Side-chain swaps in a minibinder against a carrier domain-containing protein

The target is a carrier domain-containing protein from Bacteroidota.

Target sequence: MNENKFIEDFATIFDDTEASELTMDTQFKNLEEWSSLAALGLLAVMEEEYDAELSSKDIEKSETIQDIYNIIKG

Starting binder sequence: MSQERFARFLRKLLRYADFLERMIRRIGSPSAARQLREVDEIRRLLRHLLRAVEADPGMSPEAVRAYAEAIAEIYRAMNEVVEEVFAEAN

All structures and effects described here come from computer modelling of the complex, not from measurement.

Problem. Tyr75, in the binder's third helix, hydrogen-bonds to target Ser35 and rests against Leu37. What does Y75K do to the starting design?

Solution. The swap is predicted to improve binding, and this mutant becomes the working design. Lysine keeps only the Leu37 contact, while binder Lys12 trades its salt bridge with target Asp15 for backbone hydrogen bonds to Thr12 and Phe14. Added positive charge may suit this acidic target.

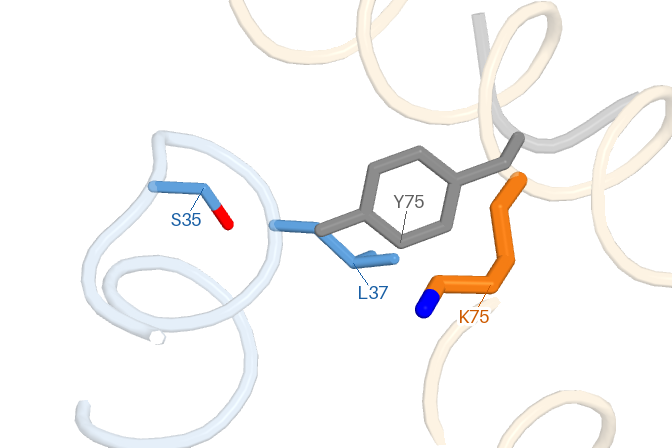
Y75K beside target Ser35 and Leu37, with the old side chain gray, the new one orange and target residues blue. Only one of the repeated predictions is pictured each time, with dashes for its possible hydrogen bonds; the text counts only contacts that most of the models share.

Problem. Farther along that helix, Phe86 lies against target Ala39, Leu40 and Leu43. What follows when F86Y adds a hydroxyl?

Solution. Predicted binding is greatly impaired, so Phe86 stays. Tyrosine touches target Ser36, Ala39 and Leu43 and hydrogen-bonds to the backbone of Leu40. That bond probably cannot repay the cost of burying a polar group in a greasy patch.

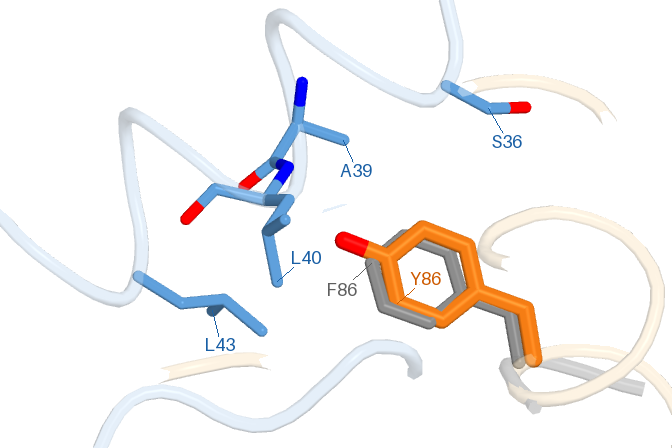
F86Y with target Ser36, Ala39, Leu40 and Leu43.

Problem. One turn back, binder Val82 meets target Ser36 and Leu40. How does an aromatic ring fare there, in V82F?

Solution. It is predicted to impair binding and is set aside. The ring reaches on to target Ala39 and Leu43, but binder Phe86 loses its hold on target Ala39 and Leu40. The two rings seem to compete for one surface.

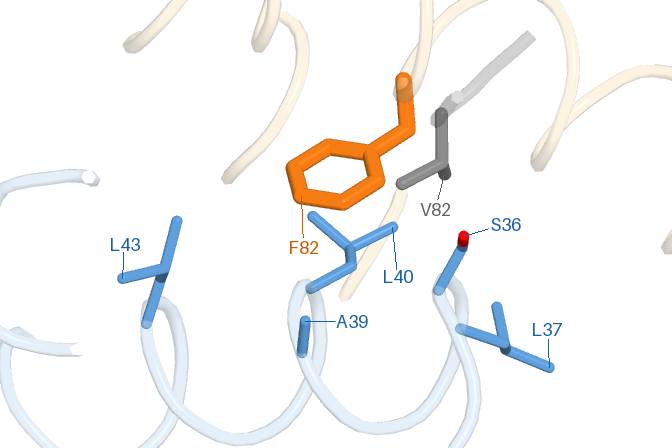
V82F among target Ser36, Leu37, Ala39, Leu40 and Leu43.

Problem. Met78, also in the binder's third helix, leans on target Leu37. What comes of M78W?

Solution. Modelled binding is severely impaired, and methionine remains. Tryptophan touches both Leu37 and Leu40 of the target, so the contacts alone do not explain the drop. Its rigid bulk may be hard to accommodate between the helices.

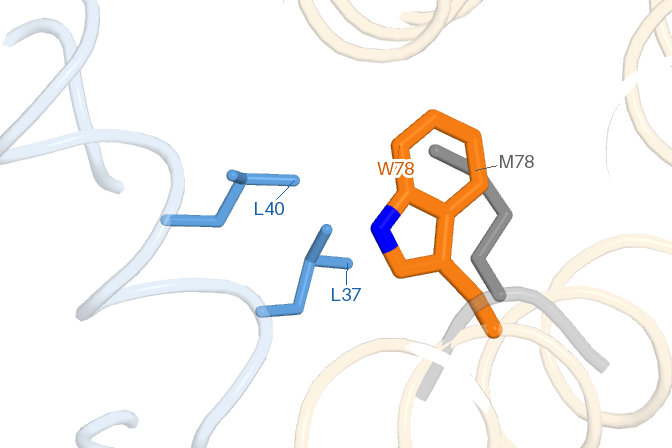
M78W next to target Leu37 and Leu40.

Problem. In the binder's first helix, Phe19 spans target Leu40, Leu43, Ala44 and Glu47. How does a branched aliphatic side chain compare, in F19I?

Solution. This swap is predicted to impair binding and is not kept. Isoleucine reaches only Leu40 and Ala44, and binder Leu20 and Phe86 both lose touch with target Leu40. A new salt bridge from binder Arg22 to target Glu47 apparently cannot replace the ring's broad coverage.

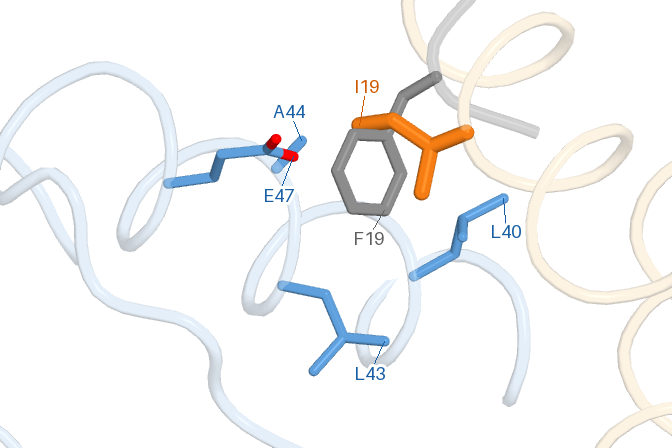
F19I facing target Leu40, Leu43, Ala44 and Glu47.

Problem. Return to binder Phe86, seated on target Ala39, Leu40 and Leu43. What happens with the double ring of F86W?

Solution. The prediction is impaired binding, which leaves the working design as it is. Tryptophan contacts target Ala39 and Ser56 but neither leucine, and binder Met23 parts from target Leu43. Taken with the tyrosine mutant, this suggests a site that suits a plain phenyl ring.

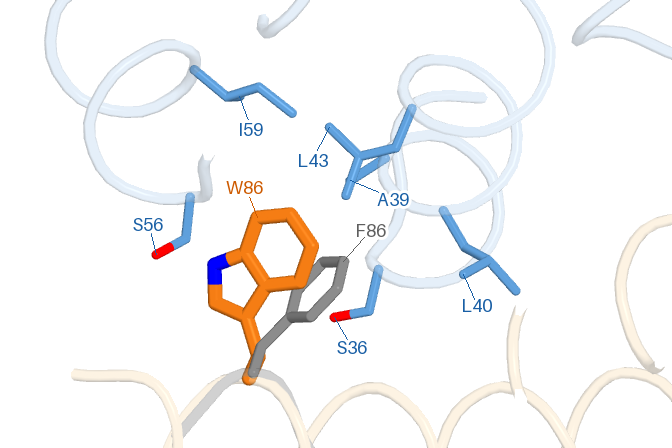
F86W with target residues including Ala39, Leu40, Leu43 and Ser56.

Problem. What does the same swap, F19W, do at binder Phe19, which covers target Leu40, Leu43, Ala44 and Glu47?

Solution. It too is predicted to impair binding, and phenylalanine stays. Tryptophan lies over target Ala44, Glu47 and Glu48, away from both leucines, and binder Met23 again loses target Leu43. Exchanging hydrophobic partners for an acidic edge is probably a poor trade.

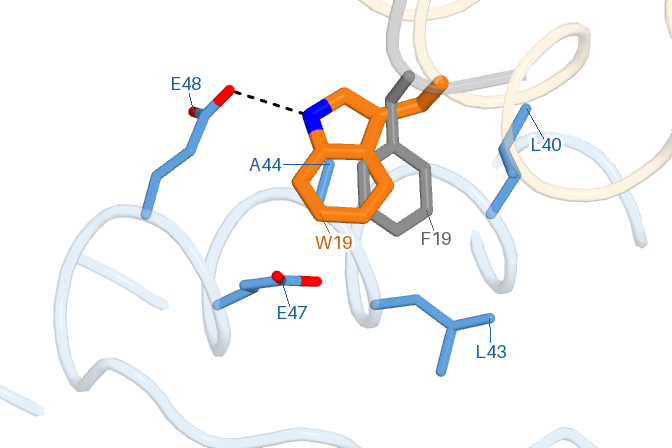
F19W alongside target Leu40, Leu43, Ala44, Glu47 and Glu48.

Problem. Binder Met78 extends a long, flexible chain to target Leu37. What if M78V shortens it?

Solution. Predicted binding is about the same, and the swap is not carried forward. Valine only grazes target Leu37 and Leu40, while binder Leu13 comes into contact with Leu37. Position 78 appears to tolerate lost bulk much more readily than added bulk.

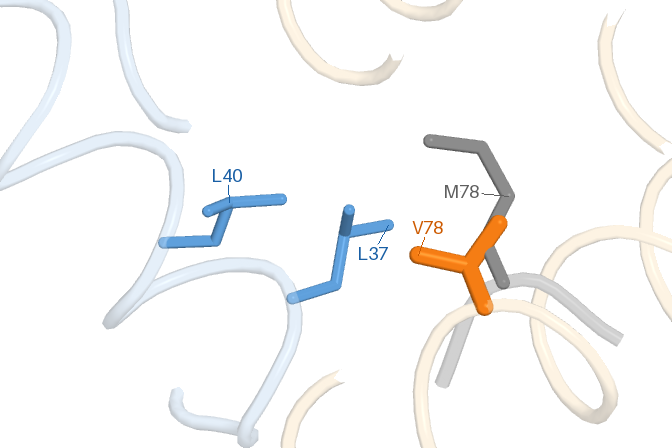
M78V near target Leu37 and Leu40.

Problem. Binder Val82 touches one polar target residue, Ser36, and one nonpolar, Leu40. What should we expect from V82H?

Solution. Histidine is predicted to impair binding sharply, so valine is retained. It hydrogen-bonds to both the side chain and backbone of Ser36 and still meets Leu40, but binder Phe86 loses target Ala39 and Leu40. A ring here again seems to displace its neighbour, and burying a polar one may cost still more.

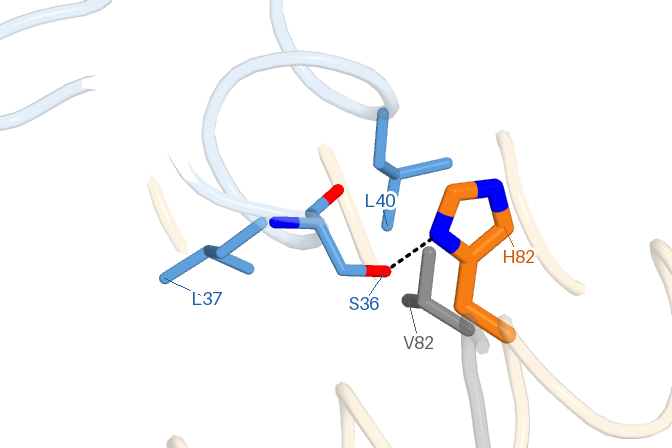
V82H with target Ser36, Leu37 and Leu40.

Problem. Tyr16, in the binder's first helix, lies over target Gly41 and Ala44 in the working design. Where does Y16W lead?

Solution. Predicted binding improves, and Trp16 joins Lys75 in the working design. Tryptophan contacts target Ile13, Leu37 and Gly41; glycine, lacking a side chain, likely leaves room for a broad ring to reach those hydrophobic neighbours. New salt bridges may also help, from binder Lys12 and Lys75 to target Asp15 and from binder Arg22 to target Glu47.

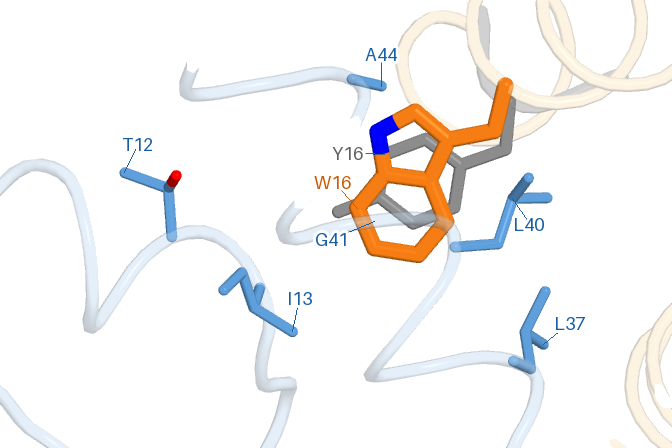
Y16W with target residues including Ile13, Leu37, Gly41 and Ala44.

Problem. Asn79, in the binder's third helix, hydrogen-bonds to the backbone of target Ser36 and Leu37 and also nestles against Leu37. What is the effect of N79F?

Solution. The swap is predicted to impair binding and is dropped. Phenylalanine touches only Ser36, and its ring cannot make those hydrogen bonds. The amide probably anchors the start of the target helix, a role that a new bond from binder Glu83 to target Ser36 does not seem to fill.

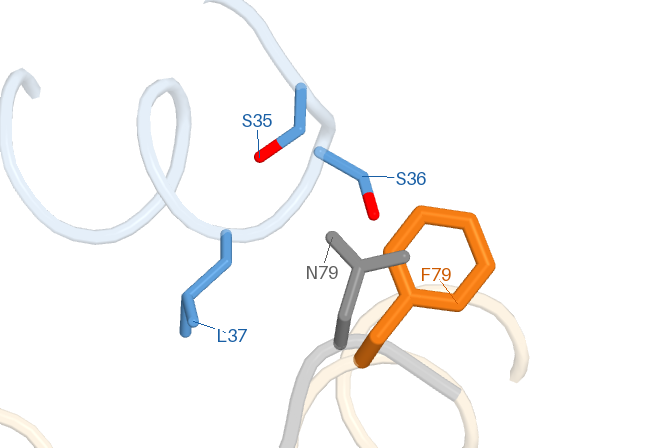
N79F beside target Ser35, Ser36 and Leu37.

Problem. With Trp16 in place, binder Val82 still sits against target Ser36 and Leu40. How does the V82Y mutant fare?

Solution. Computed binding is heavily impaired, and the working design keeps valine. Tyrosine adds a contact with target Ala39, while binder Phe86 loses target Ala39, Leu40 and Leu43 together. The likely lesson is that a side chain's own gains must be weighed against what it takes from its neighbours.

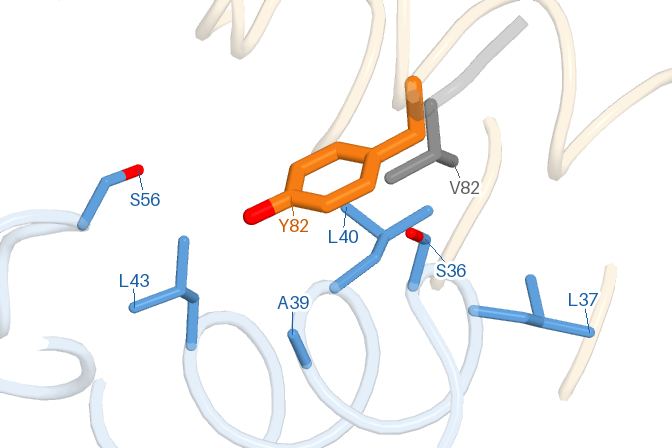
V82Y with target residues including Ser36, Ala39, Leu40 and Leu43.

Problem. Asn90, in the loop that ends the binder, just brushes target Ser56, Lys57 and Glu60. What does N90M bring?

Solution. Binding is predicted to be essentially unchanged, so Asn90 remains. Methionine makes only glancing contact with Ser56 and Glu60. This position is probably too peripheral for either side chain to matter much.

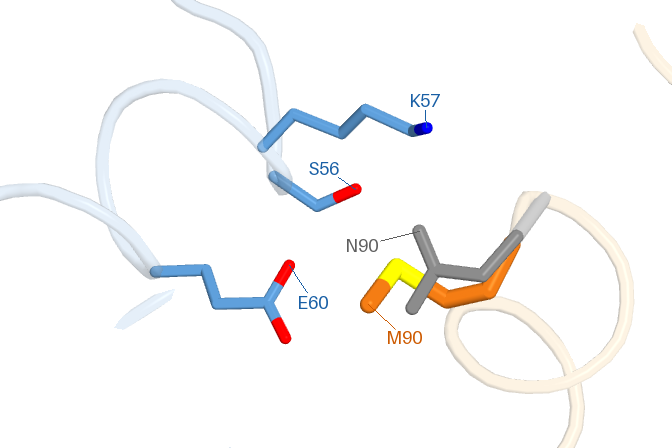
N90M near target Ser56, Lys57 and Glu60.

Problem. Binder Phe19 still covers target Leu40, Leu43, Ala44 and Glu47. What happens when F19S puts a small polar residue there?

Solution. Serine is predicted to impair binding and is not adopted. It scarcely reaches Leu40, Ala44 and Glu47, and binder Phe86 slips off target Leu40. Like isoleucine and tryptophan, it misses target Leu43, which suggests that phenylalanine's value lies in covering both leucines.

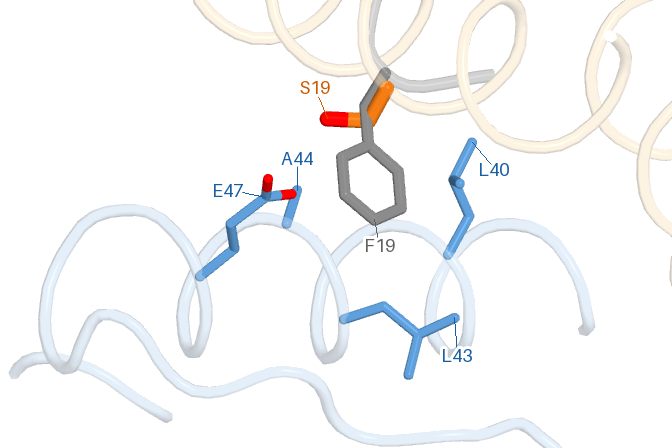
F19S opposite target Leu40, Leu43, Ala44 and Glu47.

Problem. Early in the binder's first helix, Phe9 rests against Asp15 in a target loop. What does F9I do?

Solution. It is predicted to improve binding, and Ile9 enters the working design. Isoleucine keeps the Asp15 contact, while binder Arg5 gains a salt bridge to target Asp16 and binder Lys12 a hydrogen bond to the backbone of target Ile13. The smaller side chain may let the loop settle against these polar partners.

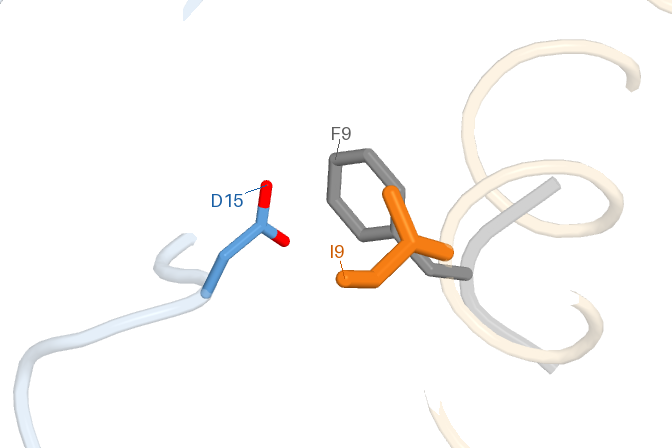
F9I beside target Asp15.

Problem. Leu20, in the same binder helix, touches target Leu40. How does L20F compare?

Solution. Modelled binding holds about level, and leucine stays. Phenylalanine meets the same Leu40, which binder Met23 now touches too. Either hydrophobic side chain seems able to do this job.

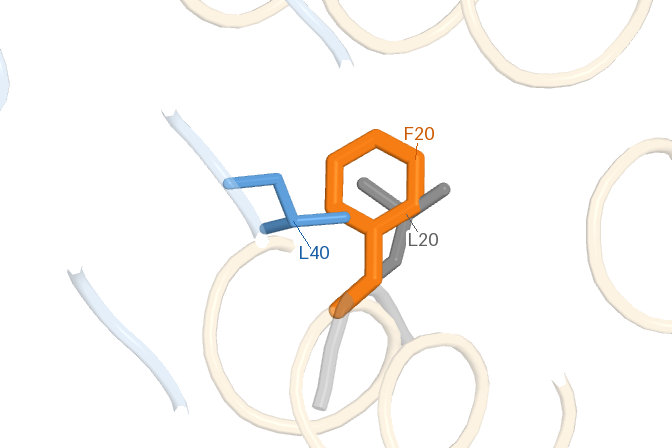
L20F against target Leu40.

Problem. Consider binder Val82 and its target partners, Ser36 and Leu40. What does one extra carbon do, in V82I?

Solution. It makes little difference to predicted binding, so the working design is unaltered. Isoleucine keeps both contacts and adds target Leu37. Unlike the rings, it costs binder Phe86 no contacts, which probably explains why it is tolerated.

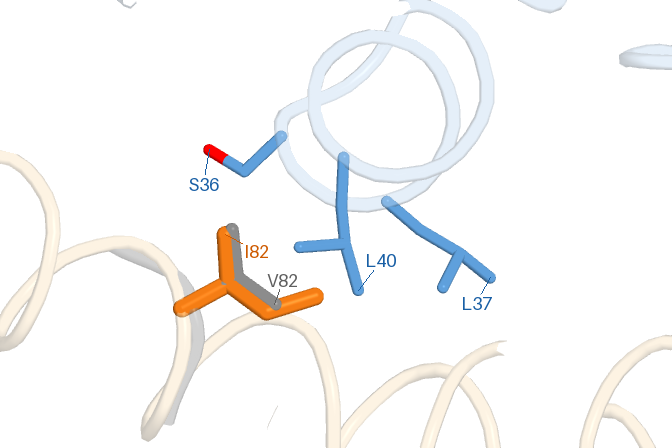
V82I with target Ser36, Leu37 and Leu40.

The best design of the series carries Y75K, Y16W and F9I, which together are predicted to improve binding greatly over the start.

Final binder sequence: MSQERFARILRKLLRWADFLERMIRRIGSPSAARQLREVDEIRRLLRHLLRAVEADPGMSPEAVRAYAEAIAEIKRAMNEVVEEVFAEAN

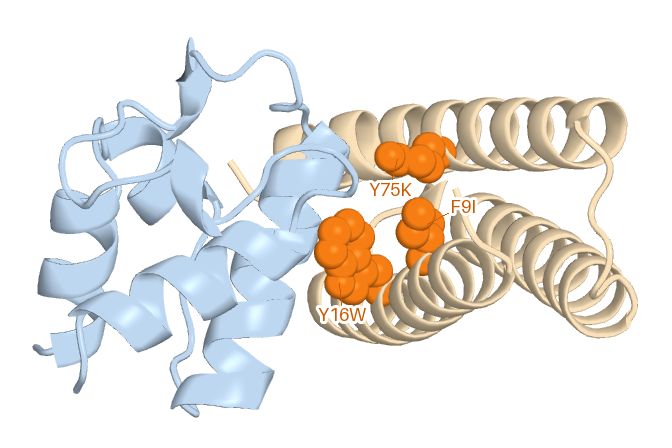
The final complex, with the target pale blue, the binder pale orange and the side chains changed by F9I, Y16W and Y75K as orange spheres.

What, then, does this target want from a binder? The predictions favor well-fitted hydrophobic cover for the target helix bearing Leu37, Leu40 and Leu43. On the binder, that means tryptophan at 16 over target Gly41, phenylalanine at both 19 and 86, and a compact valine or isoleucine at 82. Leucine or phenylalanine serves at 20, and methionine or valine at 78, while position 90 appears to matter little.

Around that core, they favor binder Asn79 for its hydrogen bonds to the target backbone, isoleucine over phenylalanine at 9, and positive charges facing the target's acids. In the final model, binder Lys12 and Lys75 pair with target Asp15, and binder Arg5, Arg15 and Arg22 with target Asp16, Glu48 and Glu47, respectively. The predictions argue against rings at 82, tryptophan at 78, phenylalanine at 79, and replacing either Phe19 or Phe86, even when the swap offers a new contact or hydrogen bond.